Fitting a nanobody to pyridoxamine 5'-phosphate oxidase

How does a small binder cover a surface that is both charged and greasy? This site on pyridoxamine 5'-phosphate oxidase from Actinomycetes mixes arginines, which are costly to strip of water, with aromatic rings, which are readily buried. The structures and binding effects described here are a computer model's plausible guesses, and none has been measured.

The target sequence is: MSATTSVELTKAERELLARPLHAILTVAPLPGRRPTPRPVWFEHQPDGSVEIITFARAGRVRRIREDPWAAVLVAAPPGEPEHWVSLEGPASIETDGVADVWRRIAGRYWDLGDPEKRATVEGFLEAEDPVRIVVRPAKVARGG

The starting nanobody, numbered sequentially along its chain, is: EVQLVESGGGLVQAGGSLRLSCVASGISVSTNDMAWYRQPPGNERDWVATIFDLILGYADSVKGRFTVSRDNAKNTLYLQMNSLEPEDTATYYCWDYDEEIWGQGTLVTVSS

Predicted complex (target, then binder):
Amino acid sequence: MSATTSVELTKAERELLARPLHAILTVAPLPGRRPTPRPVWFEHQPDGSVEIITFARAGRVRRIREDPWAAVLVAAPPGEPEHWVSLEGPASIETDGVADVWRRIAGRYWDLGDPEKRATVEGFLEAEDPVRIVVRPAKVARGG
Amino acid sequence: EVQLVESGGGLVQAGGSLRLSCVASGISVSTNDMAWYRQPPGNERDWVATIFDLILGYADSVKGRFTVSRDNAKNTLYLQMNSLEPEDTATYYCWDYDEEIWGQGTLVTVSS
Repeated sequence: MSATTSVELTKAERELLARPLHAILTVAPLPGRRPTPRPVWFEHQPDGSVEIITFARAGRVRRIREDPWAAVLVAAPPGEPEHWVSLEGPASIETDGVADVWRRIAGRYWDLGDPEKRATVEGFLEAEDPVRIVVRPAKVARGG
Repeated sequence: EVQLVESGGGLVQAGGSLRLSCVASGISVSTNDMAWYRQPPGNERDWVATIFDLILGYADSVKGRFTVSRDNAKNTLYLQMNSLEPEDTATYYCWDYDEEIWGQGTLVTVSS
């Protein structure tokens, strides 16, 4: 069975996802806990997947390993017409290609020509075991 | 069994600096979403700063002056406070969003 079901996005939705907005990430909670949405940096890929970089020891990584699902919501900022997209589906933790994905994602949000920001971005790679969260959307919700 | 213990508070003149520490036990500061709050005398607790991986949030009143960070080896959350003002006088608390636990607080007094 394919890990990715084809989800159709409009041009406006793809444009929204291409902007360096924060995505709101939700993962399945641990047993006895409630879900906790969190802002993250992300990149929506041409193949429809969503990439997020975090520490391997982060609680959200454990939760994905135990229940491999995630939802990502992106909404237009206040002052623009209401427009949002929520993508959800299977999620996996992957350890290859982390540095290239991280640098690409960071460059979406920060000017890496700034030496302090570049040093922070490179220092994150030297932190313990950064990993990729890869979400492969199977369902879309939308509004606005 | 989960405990958060703040320290580093004290009396400081306006314009000075302090670094607060929050030592955790029973949880890991590197895996949990953490924050600093403060309670000015006679007031409610106000949010100061939050740390989720590299996503940092700061209250407008402290932006550019305060920095939250953590040291995983010491299981400690820090709040570096620079350019302190008398309005920063408060008891400062660390908070673990995942465990919903407060520390006991550390008092910071900023004199003019």

In the binder's first loop, CDR1, Ser30 hydrogen-bonds to target Arg57, Thr31 rests against target Arg57 and Ala58, and Asp33 forms a salt bridge with target Arg38. In CDR2, Phe52, Leu54 and Ile55 supply nonpolar contacts, while Asp53 engages target Thr54 and Arg60. In CDR3, Asp98 also pairs with target Arg38. Each step swaps binder residues in the best design so far, and only improvements are kept.

We begin with Ile55 to Phe, following which predicted binding is essentially unaltered. The ring keeps contact with target Val40 and Trp41 and trades target Pro39 for His22. This patch apparently accepts a larger nonpolar group without rewarding it, so Ile55 stays.

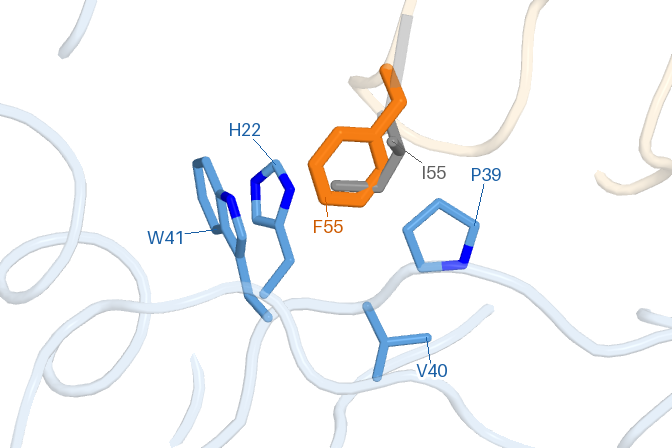
Ile55 to Phe, with the old side chain gray, the new one orange, and target His22, Pro39, Val40 and Trp41 blue. Here and below, any dashes link polar atoms that lie close in one sampled model; a bond that most other predictions lack is treated as absent in the text.

With Ile55 to Val and Asp98 to Ser, the modelled complex seems more loosely bound. No reliable pose emerges. Valine shortens the side chain lying along target Pro39 to Trp41, and serine removes a charge paired with target Arg38, so either swap could be responsible.

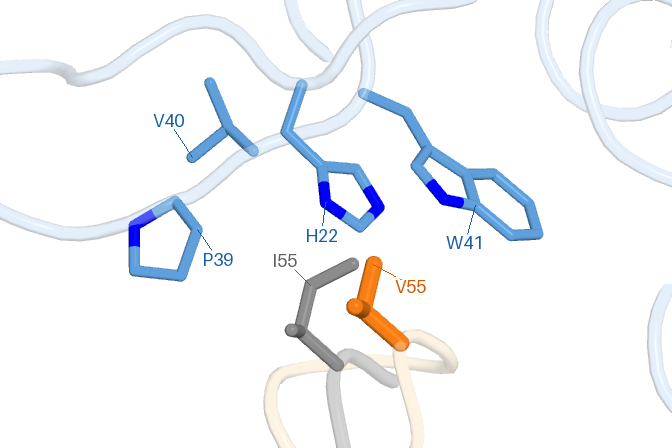
Ile55 to Val, with target His22, Pro39, Val40 and Trp41.

Glu99 to Asp is likely a wash. Glutamate has no steady partner here, whereas aspartate forms a salt bridge with target Arg62. Meanwhile binder Ser30 loses its hydrogen bond to target Arg57, perhaps cancelling the gain. Glu99 stays.

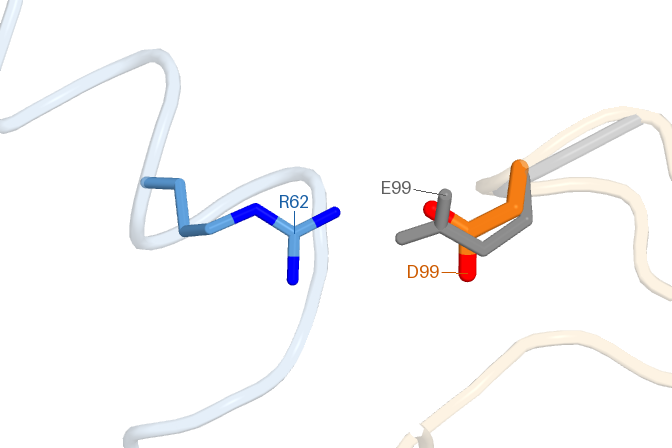
Glu99 to Asp near target Arg62, with the old binder laid onto the new pose.

Following Leu54 to Gly, predicted binding is reduced. Leucine lies against target Trp102 and Phe124, and the glycine variant cannot be placed with confidence. Glycine offers those rings no side chain and makes a loop more flexible, both plausible costs.

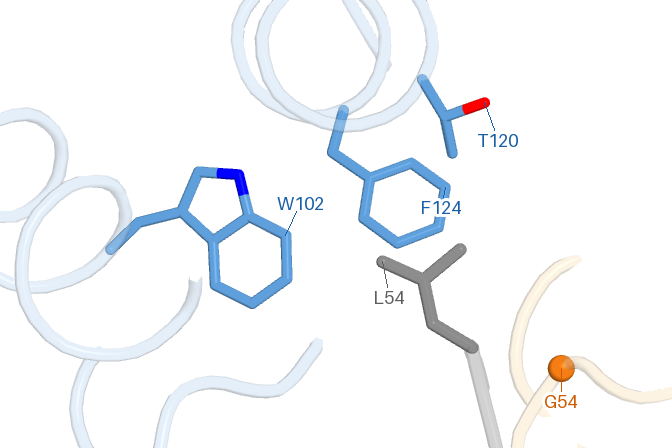
Leu54 to Gly, with target Trp102, Thr120 and Phe124.

With Asp33 to Val, the computed complex seems more loosely bound. Its arrangement becomes uncertain, but valine cannot replace the salt bridge to target Arg38, which suggests that the charge matters.

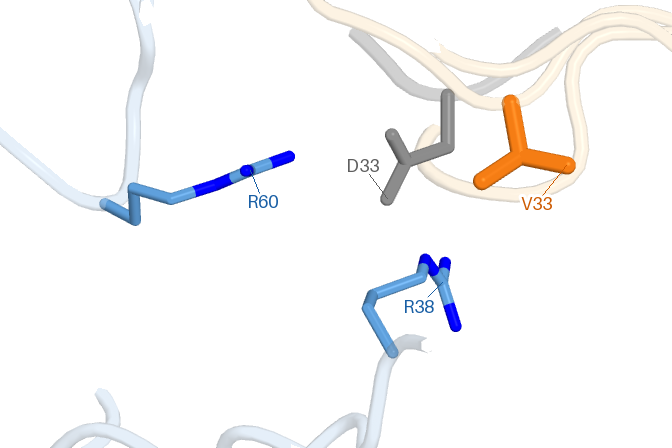
Asp33 to Val, with target Arg38 and Arg60.

Leu54 to Ile is likely an improvement, and it is carried forward. Where leucine meets target Trp102 and Phe124, isoleucine meets target Trp41, Trp102, Trp110 and Thr120, and binder Asp53 now touches Phe124. Leucine and isoleucine are isomers, so the gain presumably comes from shape. It comes even though binder Asp98 loses its salt bridge to target Arg38.

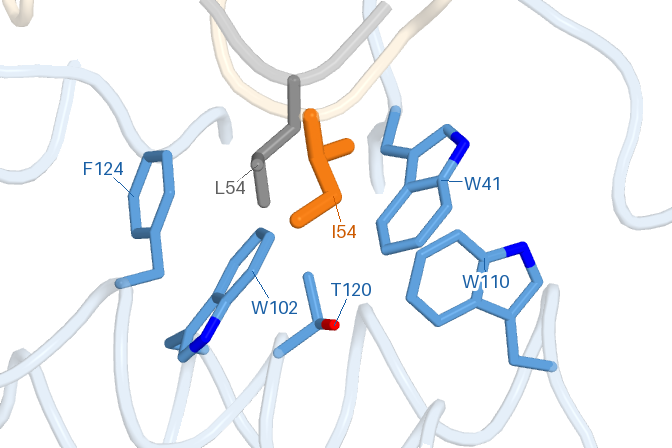
Leu54 to Ile, with target Trp41, Trp102, Trp110, Thr120 and Phe124.

Following Asn32 to Asp, binding is expected to weaken. The asparagine has no steady target contact at this stage, and the variant has no trustworthy pose, so the contacts leave this unexplained. Adding an acid is evidently no automatic gain against an arginine-rich site.

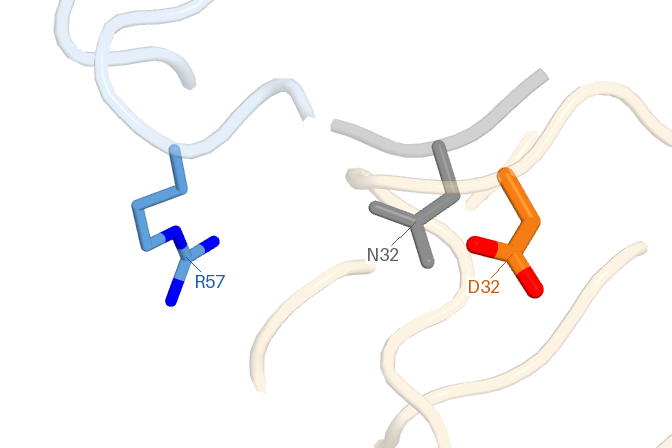
Asn32 to Asp, with target Arg57.

With Val29 to Phe, the modelled complex seems more tightly bound, and the swap is kept. Valine makes no lasting contact, but the ring reaches target Arg57. Hydrogen bonds also appear from binder Thr31 and Asn32 to the target backbone at Arg57 and Gly59, respectively, and from the backbone of binder Asn72 to Arg57. Aromatic rings pair well with arginine, and this one may help seat the whole loop.

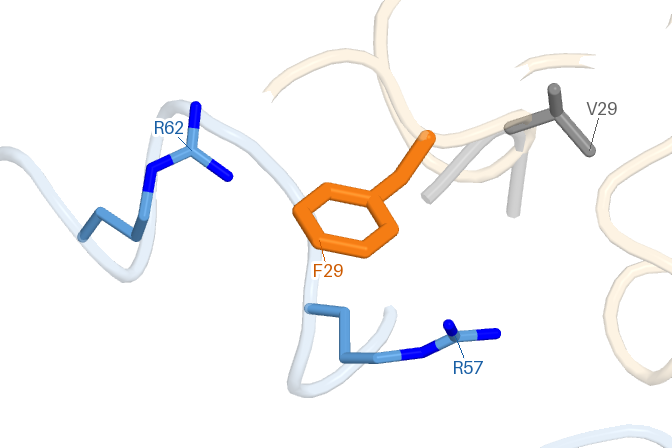
Val29 to Phe near target Arg57 and Arg62, with the old binder laid onto the new pose.

Thr31 to Ser together with Ile55 to Thr is likely a large setback. Binder residue 31 lets go of target Phe55 and Arg57, and binder residue 55 leaves target His22, Pro39, Val40 and Trp41. Binder Phe29 also loses Arg57. Both swaps remove nonpolar surface, but this step cannot divide the blame.

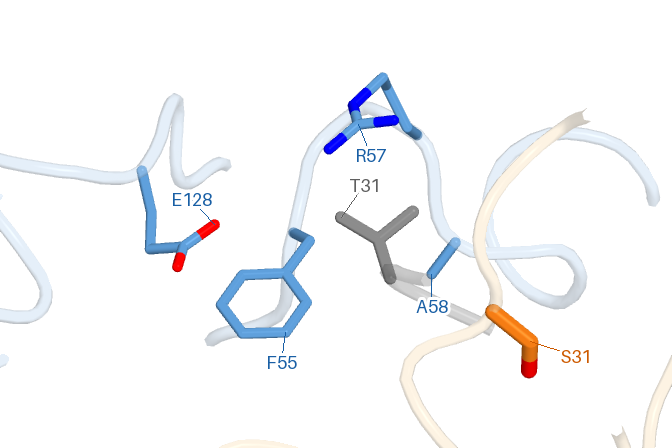
Thr31 to Ser, with target Phe55, Arg57, Ala58 and Glu128.

Following Phe52 to Ile and Tyr97 to Leu, predicted binding is greatly enhanced, and both join the best design so far. Ile52 keeps the contact with target Pro39 but drops that with target Arg38. Leu97 rests against Arg38, as tyrosine does, and adds a hydrogen bond to it from its own backbone. Binder Asp98 regains its salt bridge there, and binder Ile54 settles against target Thr120 and Val121. Smaller side chains may let the arginine reach its polar partners, though neither swap is tested alone.

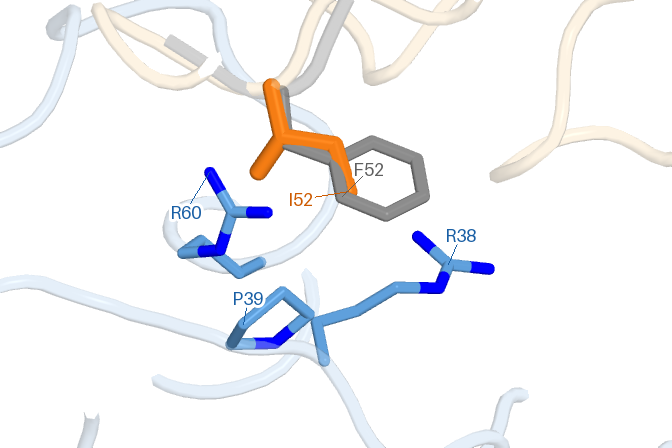
Phe52 to Ile, with target Arg38, Pro39 and Arg60.

With Asn32 to Tyr, the predicted complex seems more loosely bound. Tyrosine gives up the hydrogen bond to the backbone of target Gly59, instead touching target Phe55, Arg57 and Ala58 and bonding to target Glu128. Binder Thr31 and Asn72 lose their hydrogen bonds to Arg57. The new contacts apparently do not repay the disrupted network.

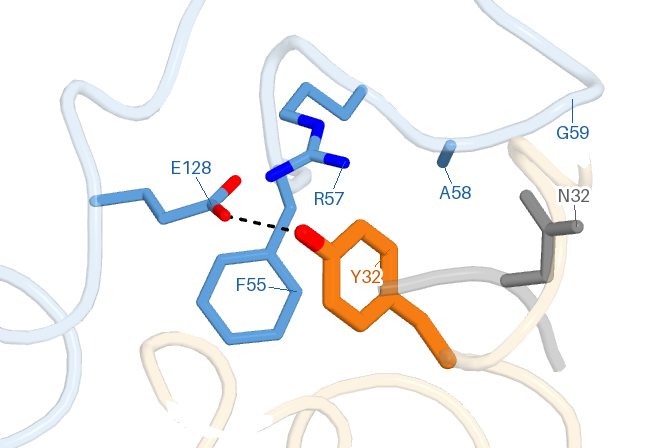
Asn32 to Tyr, with target Phe55, Arg57, Ala58, Gly59 and Glu128.

Asp53 to Lys combined with Ile54 to Gly is likely a severe setback. No dependable pose is found. Lysine puts a positive charge where aspartate pairs with target Arg60, and glycine removes the side chain lodged among the target's tryptophans. Either could be costly.

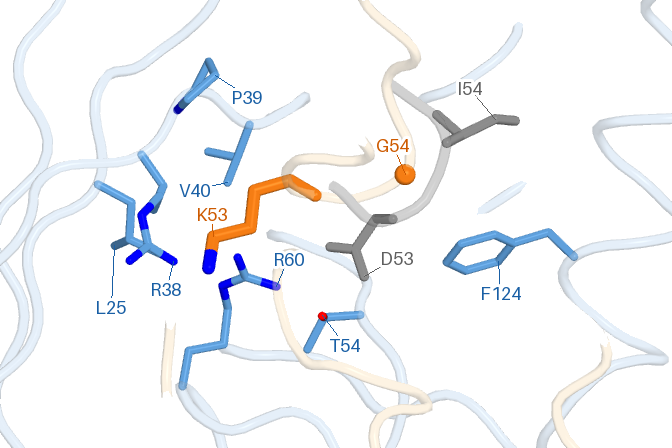
Asp53 to Lys and Ile54 to Gly, laid onto the earlier pose, with target residues including Arg38, Thr54, Arg60 and Phe124.

Following Asp98 to Glu, computed binding is reduced. Aspartate pairs with target Arg38 and hydrogen-bonds to the backbone of target Gly59. The longer glutamate pairs with target Arg63 instead, and its backbone takes over binder Glu99's bond to target Arg33. Since charge is unchanged, reach seems to be what matters.

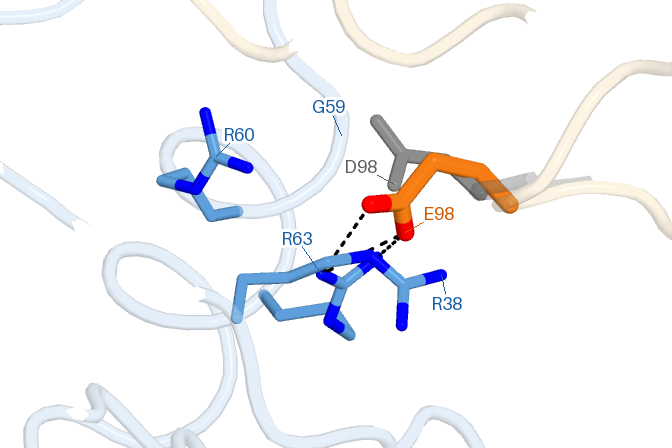
Asp98 to Glu, with target Arg38, Gly59, Arg60 and Arg63.

With Phe29 to Ile, the modelled complex seems less tightly bound. Contact with target Arg57 disappears, as do the hydrogen bonds from binder Thr31 and Asn32 to the target backbone. Isoleucine thus resembles the original valine, suggesting that greasiness cannot replace the ring's length or flat face.

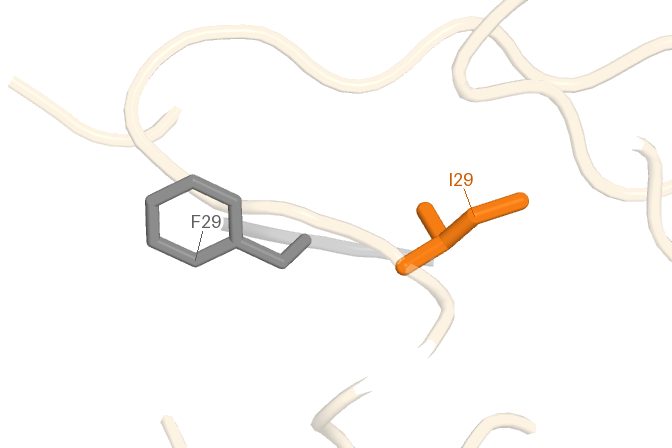
Phe29 to Ile, with the old binder laid onto the new pose and no target residue close enough to draw.

Asp53 to Lys alongside Glu99 to Gly is likely a major setback. The variant has no reliable placement. Lysine again reverses the charge facing target Arg60, while glycine removes the salt bridge that Glu99 by now makes with target Arg62. Their separate costs remain unknown.

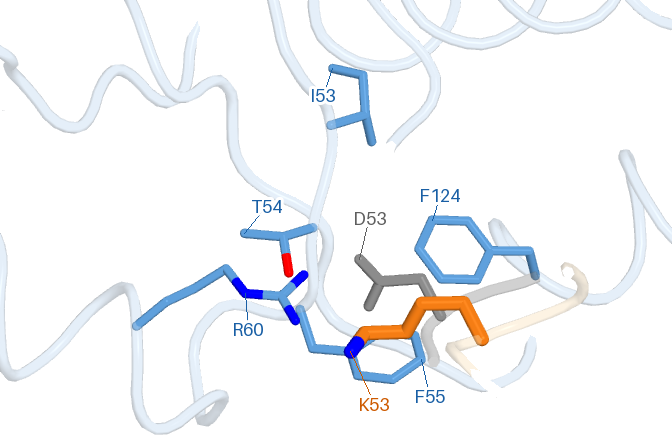
Asp53 to Lys, with target Ile53, Thr54, Phe55, Arg60 and Phe124.

Following Asp33 to Asn, predicted binding is sharply reduced. Aspartate bridges target Arg38 and Arg60, whereas asparagine only grazes Arg60, and binder Thr31 loses its hold on target Phe55 and Arg57. Asparagine is nearly the same shape but neutral, so this step, like the valine swap here, points to charge.

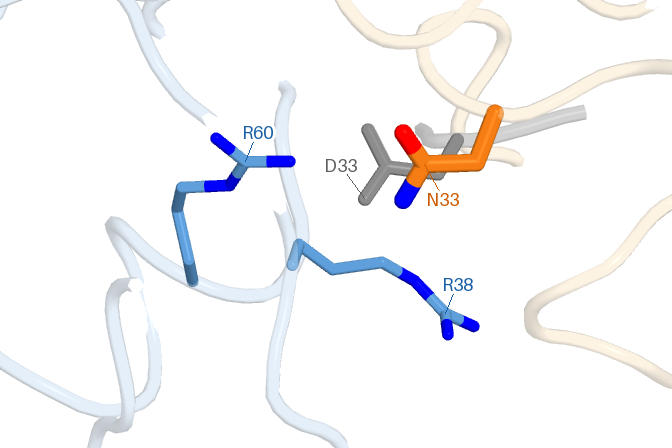
Asp33 to Asn, with target Arg38 and Arg60.

With Ile54 to Gln, the computed complex seems about as tightly bound, so Ile54 stays. Glutamine keeps target Trp41 and Trp102 but loses target Trp110, Thr120, Val121 and Phe124. The contacts do not explain why this costs so little. Unlike leucine, both residues reach Trp41, which may count for more than being nonpolar.

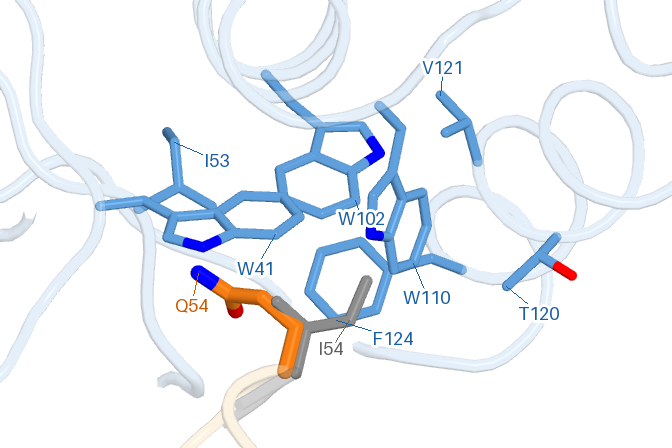
Ile54 to Gln, with target residues including Trp41, Trp102, Trp110 and Phe124.

The best design overall carries Val29 to Phe, Phe52 to Ile, Leu54 to Ile and Tyr97 to Leu. Its interface is confidently modelled, and it is predicted to bind far better than the start.

Its sequence is: EVQLVESGGGLVQAGGSLRLSCVASGISFSTNDMAWYRQPPGNERDWVATIIDIILGYADSVKGRFTVSRDNAKNTLYLQMNSLEPEDTATYYCWDLDEEIWGQGTLVTVSS

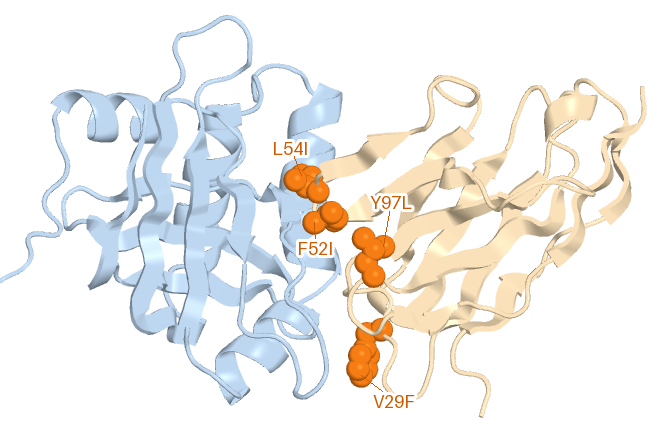
The final complex, with the target pale blue, the binder pale orange and the changed side chains as orange spheres.

The predictions favor a binder that meets this target's arginines with precisely placed acids: Asp33 for Arg38 and Arg60, Asp98 for Arg38, and probably Asp53 for Arg60. They favor Ile52 and Leu97, as a pair, over aromatics near target Arg38. In CDR1 they prefer a ring at position 29 against target Arg57, with compact, polar Thr31 and Asn32 bonding to the target backbone. Binder position 54 does best with a side chain that reaches target Trp41 and Trp102, whether isoleucine or glutamine, and binder position 55 appears suited to a sizeable nonpolar group. In the binder, the predictions discourage a neutral residue at 33, a longer acid at 98, aspartate or tyrosine at 32, glycine at 54 and, on the evidence of paired swaps only, lysine at 53 or a smaller side chain at 55.